# Side-chain preferences of a nanobody against a plasmid stabilization protein

The target is a plasmid stabilization system protein from Alphaproteobacteria: MRRAKVVYRPEALGDLRQIYLDIADMSKSNVTANRFVKRIMARCRKIGDAPNGGRPRDDLSPGLRIVPFEHSAVIAYHVTEAVEIVNIFYGGRNYEALFRVGDDQ

The starting binder is a nanobody (VHH): QVQLVESGGGLVQAGGSLRLSCAASGRISEILVMGWYRQAPGKQRELVAAITGDGGTIYGDFVKGRFTISRGNAKNTVYLQMNSLSVEDTAVYYCAALAIPEPDDDDDDDELEEYWGQGTQVTVSS

The two are predicted to dock like this:
Amino acid sequence: MRRAKVVYRPEALGDLRQIYLDIADMSKSNVTANRFVKRIMARCRKIGDAPNGGRPRDDLSPGLRIVPFEHSAVIAYHVTEAVEIVNIFYGGRNYEALFRVGDDQ
Amino acid sequence: QVQLVESGGGLVQAGGSLRLSCAASGRISEILVMGWYRQAPGKQRELVAAITGDGGTIYGDFVKGRFTISRGNAKNTVYLQMNSLSVEDTAVYYCAALAIPEPDDDDDDDELEEYWGQGTQVTVSS
């Protein structure tokens, strides 16, 4: 079975931008920030090898799956014709609340 | 092919100002961040300033409010306004970008690449 192509939603790209800024600011090192963001994207690409391997979180959003990354981030994605990266949450955010806002408001 | 083109370096008196510019060209899907780094002789390369596509910015501690990074009207262009320059600011300044080029094959995954300009010399005389 061929691997699934991995694509990024605009929100996930925005998350990567913010993660870069946070790491670069904390470390004062572009090498550290570049390396971390590249490792996240490498992990995202590996989801394409086994799209159903992440933990289902249909309780948060239909079809949502998550994988942890290095105890510091959570990659949220859907599987359609491709692996679609929805968000990348860093730093222990309460990311679950973001998926429930539309239902209550 | 993605290329970064810098301009605006040169010789300036201490207390003076310079404005650096950098334009990214080529087939680019997304730019996550663009920025400026500098390296003086015998020193490690260090962050000067960076800006994201969303407008978020960071500065190296040595900047102390003297420099400002901004995006130009063209979204793939950044500027670094450098004010109150001192001899310690003498260095080669490099534009750099972390970006996703347009893939050559529609089946290829998006891949993050790092791009660097050739550098522009800034020399501050006392």
């Amino acid at each position: 079975m061929r691997r699934a192509k991995v694509v990024y939603r605009p929100e996930a790209l925005g998350d990567l931008r913010q993660i870069y800024l946070d790491i670069a600011d904390m470390s004062k090192s572009n090498v550290t920030a570049n390396r971390f963001v590249k490792r996240i994207m490498a992990r995202c690409r590996k989801i394409g090898d086994a799209p159903n391997g992440g933990r289902p979180r249909d309780d948060l959003s239909p079809g949502l799956r998550i994988v942890p990354f290095e105890h510091s981030a959570v990659i949220a994605y859907h599987v359609t014709e491709a692996v679609e990266i929805v968000n990348i949450f860093y730093g222990g955010r309460n990311y679950e609340a973001l998926f429930r806002v539309g239902d209550d408001q | 092919q993605v290329q970064l083109v810098e301009s605006g370096g040169g010789l300036v008196q201490a207390g003076g100002s310079l404005r650096l510019s950098c334009a990214a060209s080529g087939r680019i899907s997304e730019i996550l961040v663009m920025g400026w780094y500098r390296q003086a002789p015998g020193k490690q390369r260090e962050l000067v300033a960076a800006i994201t596509g969303d407008g978020g910015t960071i500065y190296g501690d040595f900047v102390k409010g003297r420099f400002t990074i901004s995006r130009g009207n063209a979204k793939n262009t950044v500027y670094l306004q450098m004010n109150s320059l001192s001899v310690e600011d003498t260095a080669v300044y490099y534009c750099a970008a972390l970006a996703i080029p347009e893939p050559d094959d529609d089946d290829d995954d998006d891949e993050l690449e790092e791009y660097w300009g050739q550098g522009t010399q800034v020399t501050v005389s006392s």

The site is largely helical. Target Leu13, Leu16, Arg17 and Tyr20 meet the binder's CDR1 loop, while target Arg17, Leu21 and Ala24 meet CDR2. CDR3 follows the target from Asn34 to Arg45 and reaches its N-terminal segment. Numbering is sequential along each chain and follows no antibody scheme. All structures and binding outcomes here are computed, not measured.

## CDR3 and the contact with target Tyr20

The first candidate, E111W with E114W in CDR3, scores far below the start. Binder Glu111 originally grazes target Arg45, and Glu114 hydrogen-bonds to target Asn34. The variant cannot be placed reliably, so lost polar contact and excess bulk are only possible explanations.

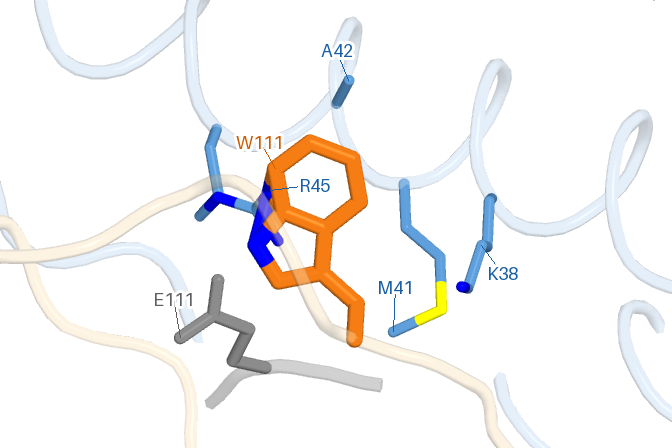
E111W is shown with the old side chain in gray, the new one in orange, and target Lys38, Met41, Ala42 and Arg45 in blue. These views use one predicted model apiece and draw its polar contacts as dashes; a bond that most other predictions lack is treated as absent in the text.

Combining V33L in CDR1 with D108I in CDR3 gives a poorer predicted binder than the start. Binder Val33 rests against target Tyr20, whereas Asp108 hardly reaches target Lys5. Leucine may crowd the aromatic ring, but no dependable pose emerges and the changes cannot be separated.

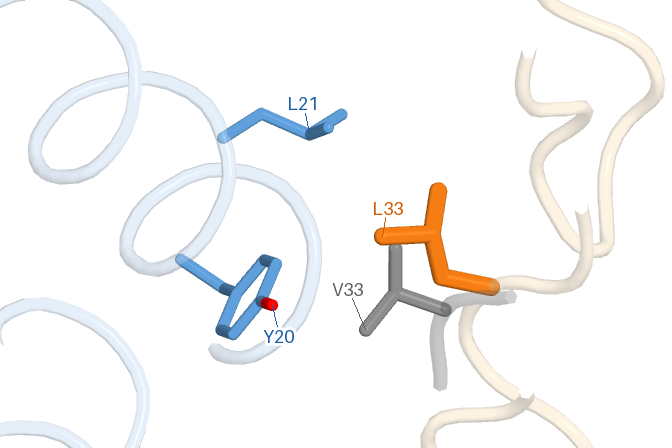
V33L is shown beside target Tyr20 and Leu21.

E102P, in CDR3, scores below the start. Neither residue keeps a contact with the target, yet binder Asp106 and Asp109 lose their hydrogen bonds to target Lys5 and Val6, and binder Leu32 leaves target Leu16. Proline may act indirectly by restricting the loop's shape.

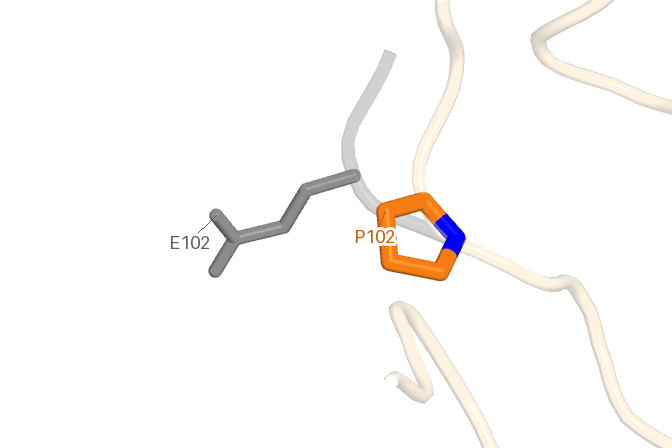
E102P is shown with no target residue near enough to draw.

## CDR2 along target Arg17 to Asp25

The CDR2 pair D54A and I58L scores about level with the start and is not kept. Binder Ala54 gives up the salt bridge to target Arg17, while Leu58 retains target Ala24 and adds Asp25. The effects may cancel, or both may be small.

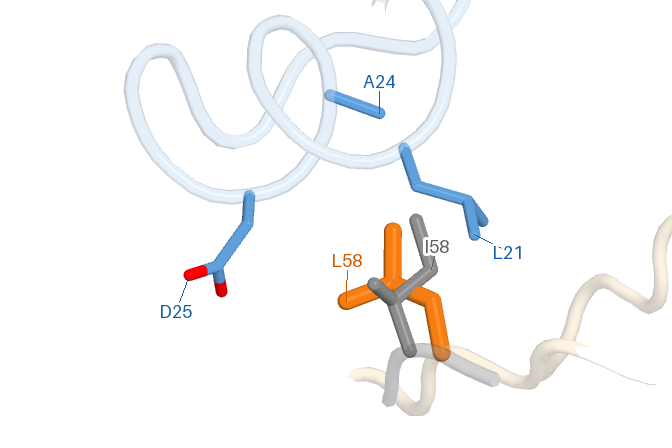
I58L is shown with target Leu21, Ala24 and Asp25.

G53E, in the same loop, makes a poorer predicted binder than the start. Binder Gly53 only brushes target Arg17, and the variant's placement is uncertain. Another carboxylate may be unwelcome where binder Glu30 and Asp54 already pair with that arginine.

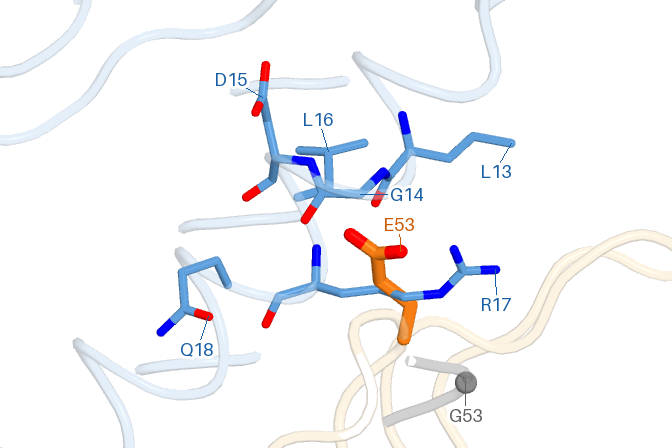
G53E is laid onto the earlier design's pose, with target Leu13 through Gln18.

## CDR1 and its neighbors around target Arg17

With E30F in CDR1 and D108P in CDR3, the candidate scores above the start and becomes the running best. Binder Glu30 touches target Leu13 and forms a salt bridge with Arg17; Phe30 lies against both. An aromatic ring can suit both a leucine and an arginine's aliphatic stem and flat head. Binder Pro108, like the aspartate, only skims target Lys5.

Elsewhere, binder Leu32 gains target Tyr20, binder Leu112 loses target Val37, and the hydrogen bonds to target Lys5 and Val6 disappear. The comparison does not separate the two changes, and both are carried forward.

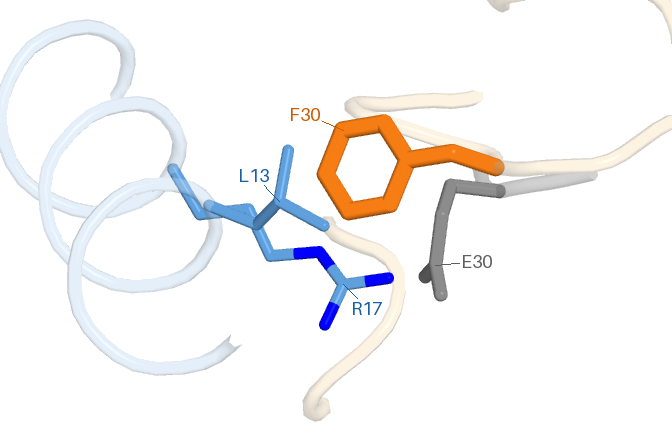
E30F is shown against target Leu13 and Arg17.

F30E together with P101L in CDR3 scores far below the running best. The ring covering target Leu13 and Arg17 is removed, and no reliable pose remains. Binder Pro101 has no stable target contact, although replacing it could loosen the loop.

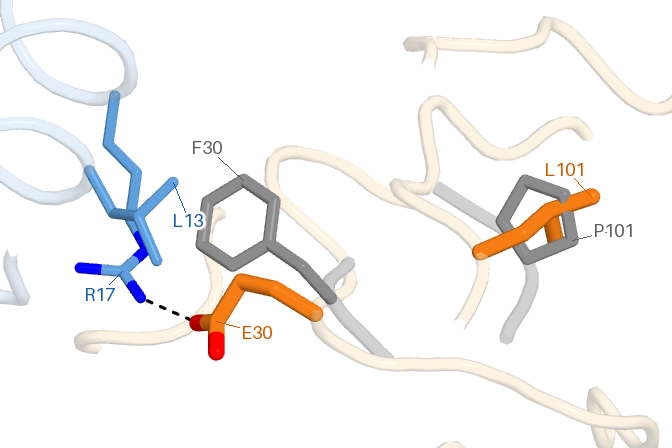
F30E and P101L are shown with target Leu13 and Arg17.

Pairing F30D with the CDR3 change D110Y yields a poorer predicted binder. Binder Asp30 touches target Leu13 and forms a salt bridge with Arg17, while Tyr110 settles against target Tyr8, which the aspartate only grazes. Binder Leu112 gains target Val37 and Lys38. However, binder Ile31 loses its backbone hydrogen bond to target Arg17, and binder Leu32 and Ile58 part from target Tyr20 and Asp25, respectively. The new contacts apparently do not offset these losses.

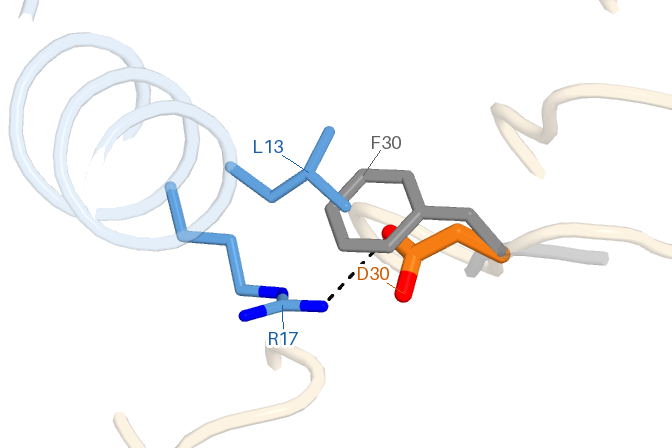
F30D is shown beside target Leu13 and Arg17.

L32I in CDR1 with G53L in CDR2 scores roughly even with the running best, which stays. Binder Ile32 preserves leucine's contacts with target Leu16, Arg17 and Tyr20, and Leu53, like glycine, scarcely meets target Arg17. Binder Asp54 gains a salt bridge to that arginine and Leu112 gains target Val37 and Lys38, while Ile58 loses target Asp25. The pair seems tolerated without benefit.

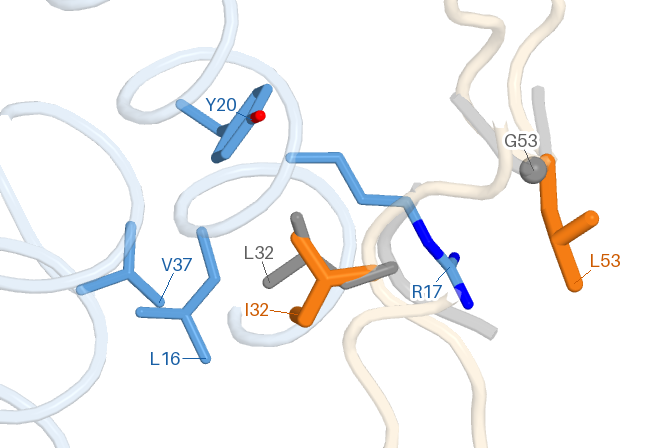
L32I and G53L are shown with target Leu16, Arg17, Tyr20 and Val37.

L32I with G53E is a comparable predicted binder to the running best and is not adopted. Binder Ile32 again keeps its partners, and Glu53 forms a salt bridge with target Arg17. Binder Phe30 trades that arginine for target Tyr8 and Met41, and binder Leu112 gains target Val37. Glu53 may be better tolerated now that Glu30 is gone, although other residues differ too.

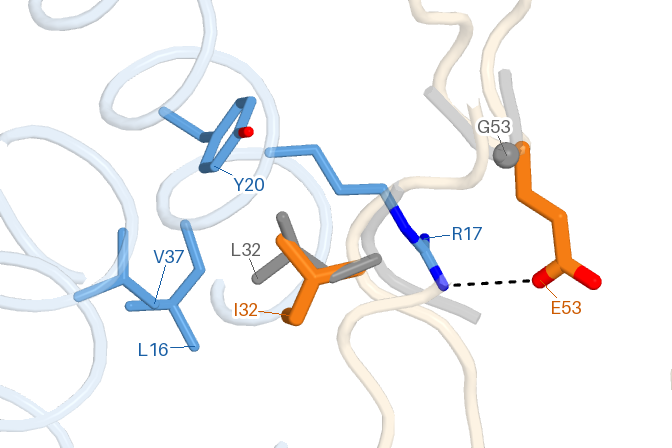
L32I and G53E are shown with target Leu16, Arg17, Tyr20 and Val37.

## The acidic stretch of CDR3

D109S alone scores above the running best and is carried forward. Binder Asp109 lies against target Arg45 in a salt bridge, whereas Ser109 has no persistent target contact. The contacts do not explain the gain; reduced charge repulsion within this very acidic loop is one possibility.

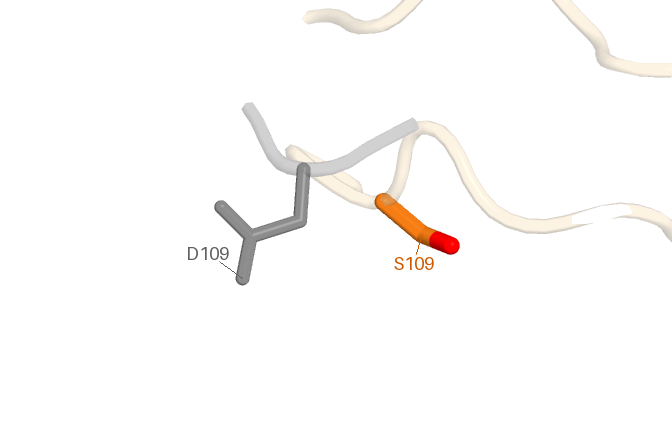
D109S is shown with the old binder laid onto the new pose and no target residue close enough to draw.

## CDR1 and CDR2 across target Leu13 to Lys28

On its own, F30D makes a far poorer predicted binder than the running best, with no trustworthy pose. This comparison isolates binder position 30. It suggests that a short carboxylate cannot replace the ring's packing against target Leu13 and Arg17, despite complementing the arginine's charge.

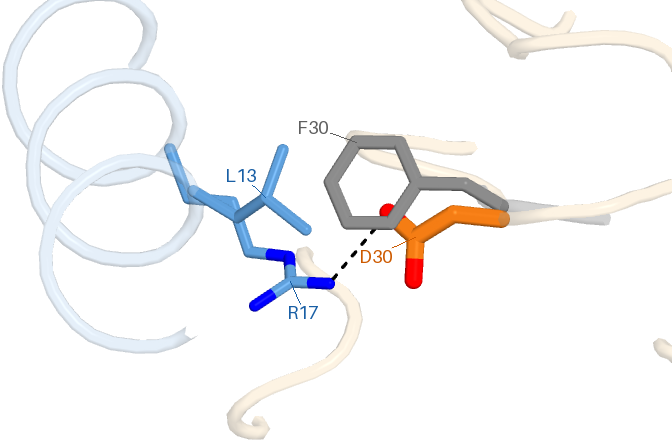
F30D is shown with target Leu13 and Arg17.

The CDR2 change G56P scores below the running best. Binder Pro56 presses against target Leu21, which glycine only brushes. However, binder Ile58 loses target Ala24 and Asp25, and the framework's Tyr37 loses its hydrogen bond to target Tyr20. A stiffer backbone may gain local contact while displacing its neighbors.

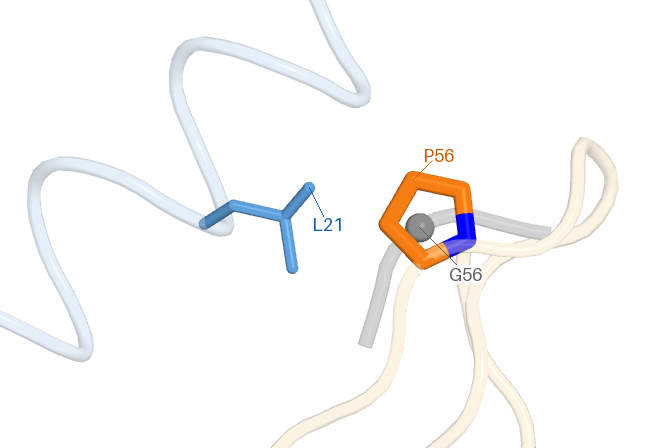
G56P is shown next to target Leu21.

The candidate bearing F30E and G53S scores far below the running best and has no reliable placement. Binder Gly53 has little contact with target Arg17 to lose, whereas Phe30 covers both it and target Leu13. The result fits the other acidic replacements of Phe30, though serine may contribute.

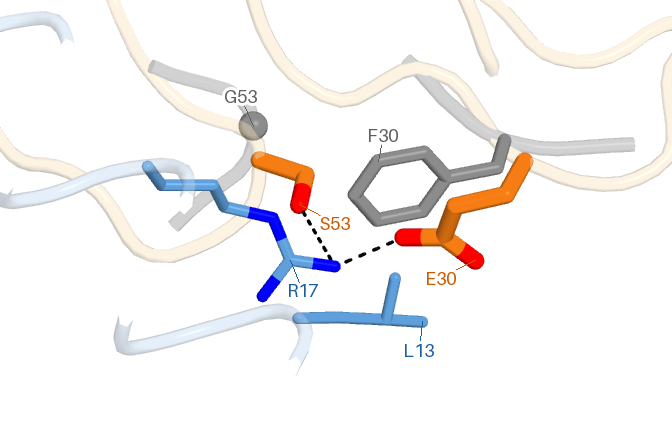
F30E and G53S are shown with target Leu13 and Arg17.

L32Y, in CDR1, is a far poorer predicted binder than the running best. Binder Leu32 nestles among target Leu16, Arg17 and Tyr20. Since isoleucine keeps those contacts, tyrosine is plausibly too large or too polar, but there is no dependable pose to confirm this.

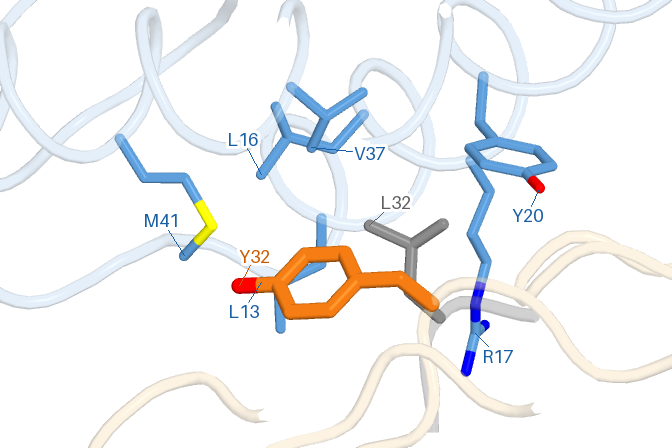
L32Y is laid onto the earlier design's pose, among target Leu13, Leu16, Arg17, Tyr20, Val37 and Met41.

With I58V in CDR2, the candidate scores above the running best and replaces it. Binder Val58 keeps isoleucine's contacts with target Leu21, Ala24 and Asp25, and the framework's Leu47 now reaches target Lys28. The shorter side chain may let the framework sit closer.

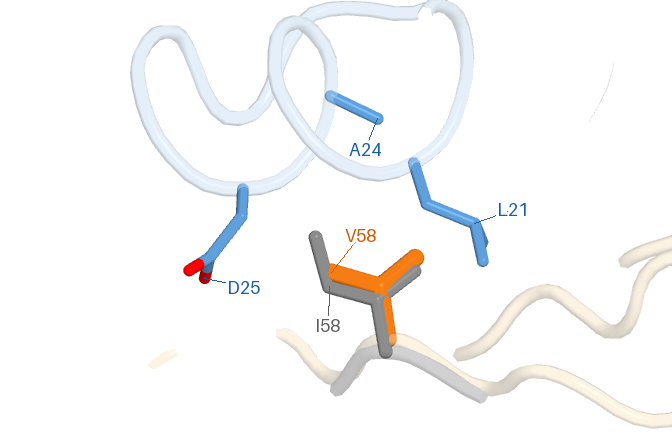
I58V is shown against target Leu21, Ala24 and Asp25.

G53S combined with P103S in CDR3 scores below the running best. Binder Ser53 turns a glancing contact with target Arg17 into a hydrogen bond, and binder Asp54 gains a salt bridge there, but binder Ile31 loses its backbone hydrogen bond to the same residue. Binder position 103 has no lasting target contact either way. Competition for the arginine or a looser CDR3 could be responsible.

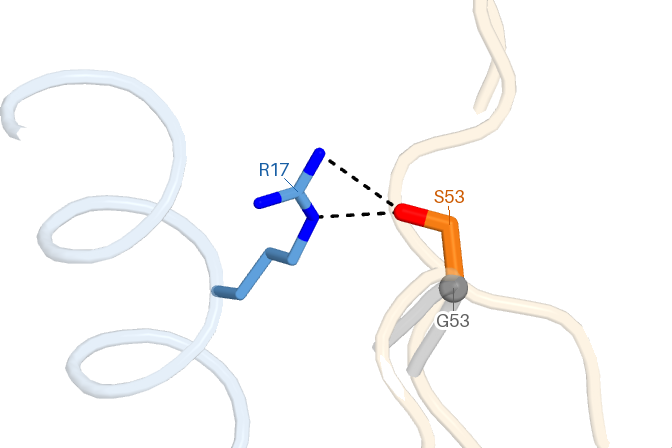
G53S is shown beside target Arg17.

## The interface as a whole

The overall best design carries E30F, I58V, D108P and D109S: QVQLVESGGGLVQAGGSLRLSCAASGRISFILVMGWYRQAPGKQRELVAAITGDGGTVYGDFVKGRFTISRGNAKNTVYLQMNSLSVEDTAVYYCAALAIPEPDDDDPSDELEEYWGQGTQVTVSS

It is a far better predicted binder than the start, and its interface is modelled with moderate confidence.

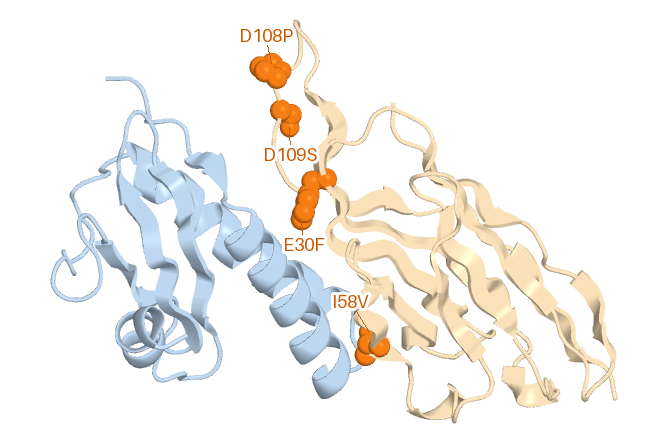
The final complex is shown with the target in pale blue, the binder in pale orange, and side chains that differ from the start as orange spheres.

The predictions favor fitted, nonpolar side chains along target Leu13 to Asp25. In the binder, this means phenylalanine at position 30, leucine or isoleucine at 32, and compact valine at 58, with Val33 and Gly56 retained. Target Arg17 appears best served by packing and the backbone hydrogen bond from binder Ile31; candidates that add salt bridges to it show no gain.

Other contacts complete the model, although none is tested alone. Binder Leu98 lies against target Tyr20 and Asn34, and binder Leu112 against target Lys38 and Met41. Binder Glu114 hydrogen-bonds to target Asn30 and Asn34, while binder Leu47, Tyr59 and Asp61 surround target Lys28.

The predictions prefer serine to aspartate at binder position 109. They argue against an acid at 30, tyrosine at 32, proline at 56 or 102, and paired tryptophans at 111 and 114.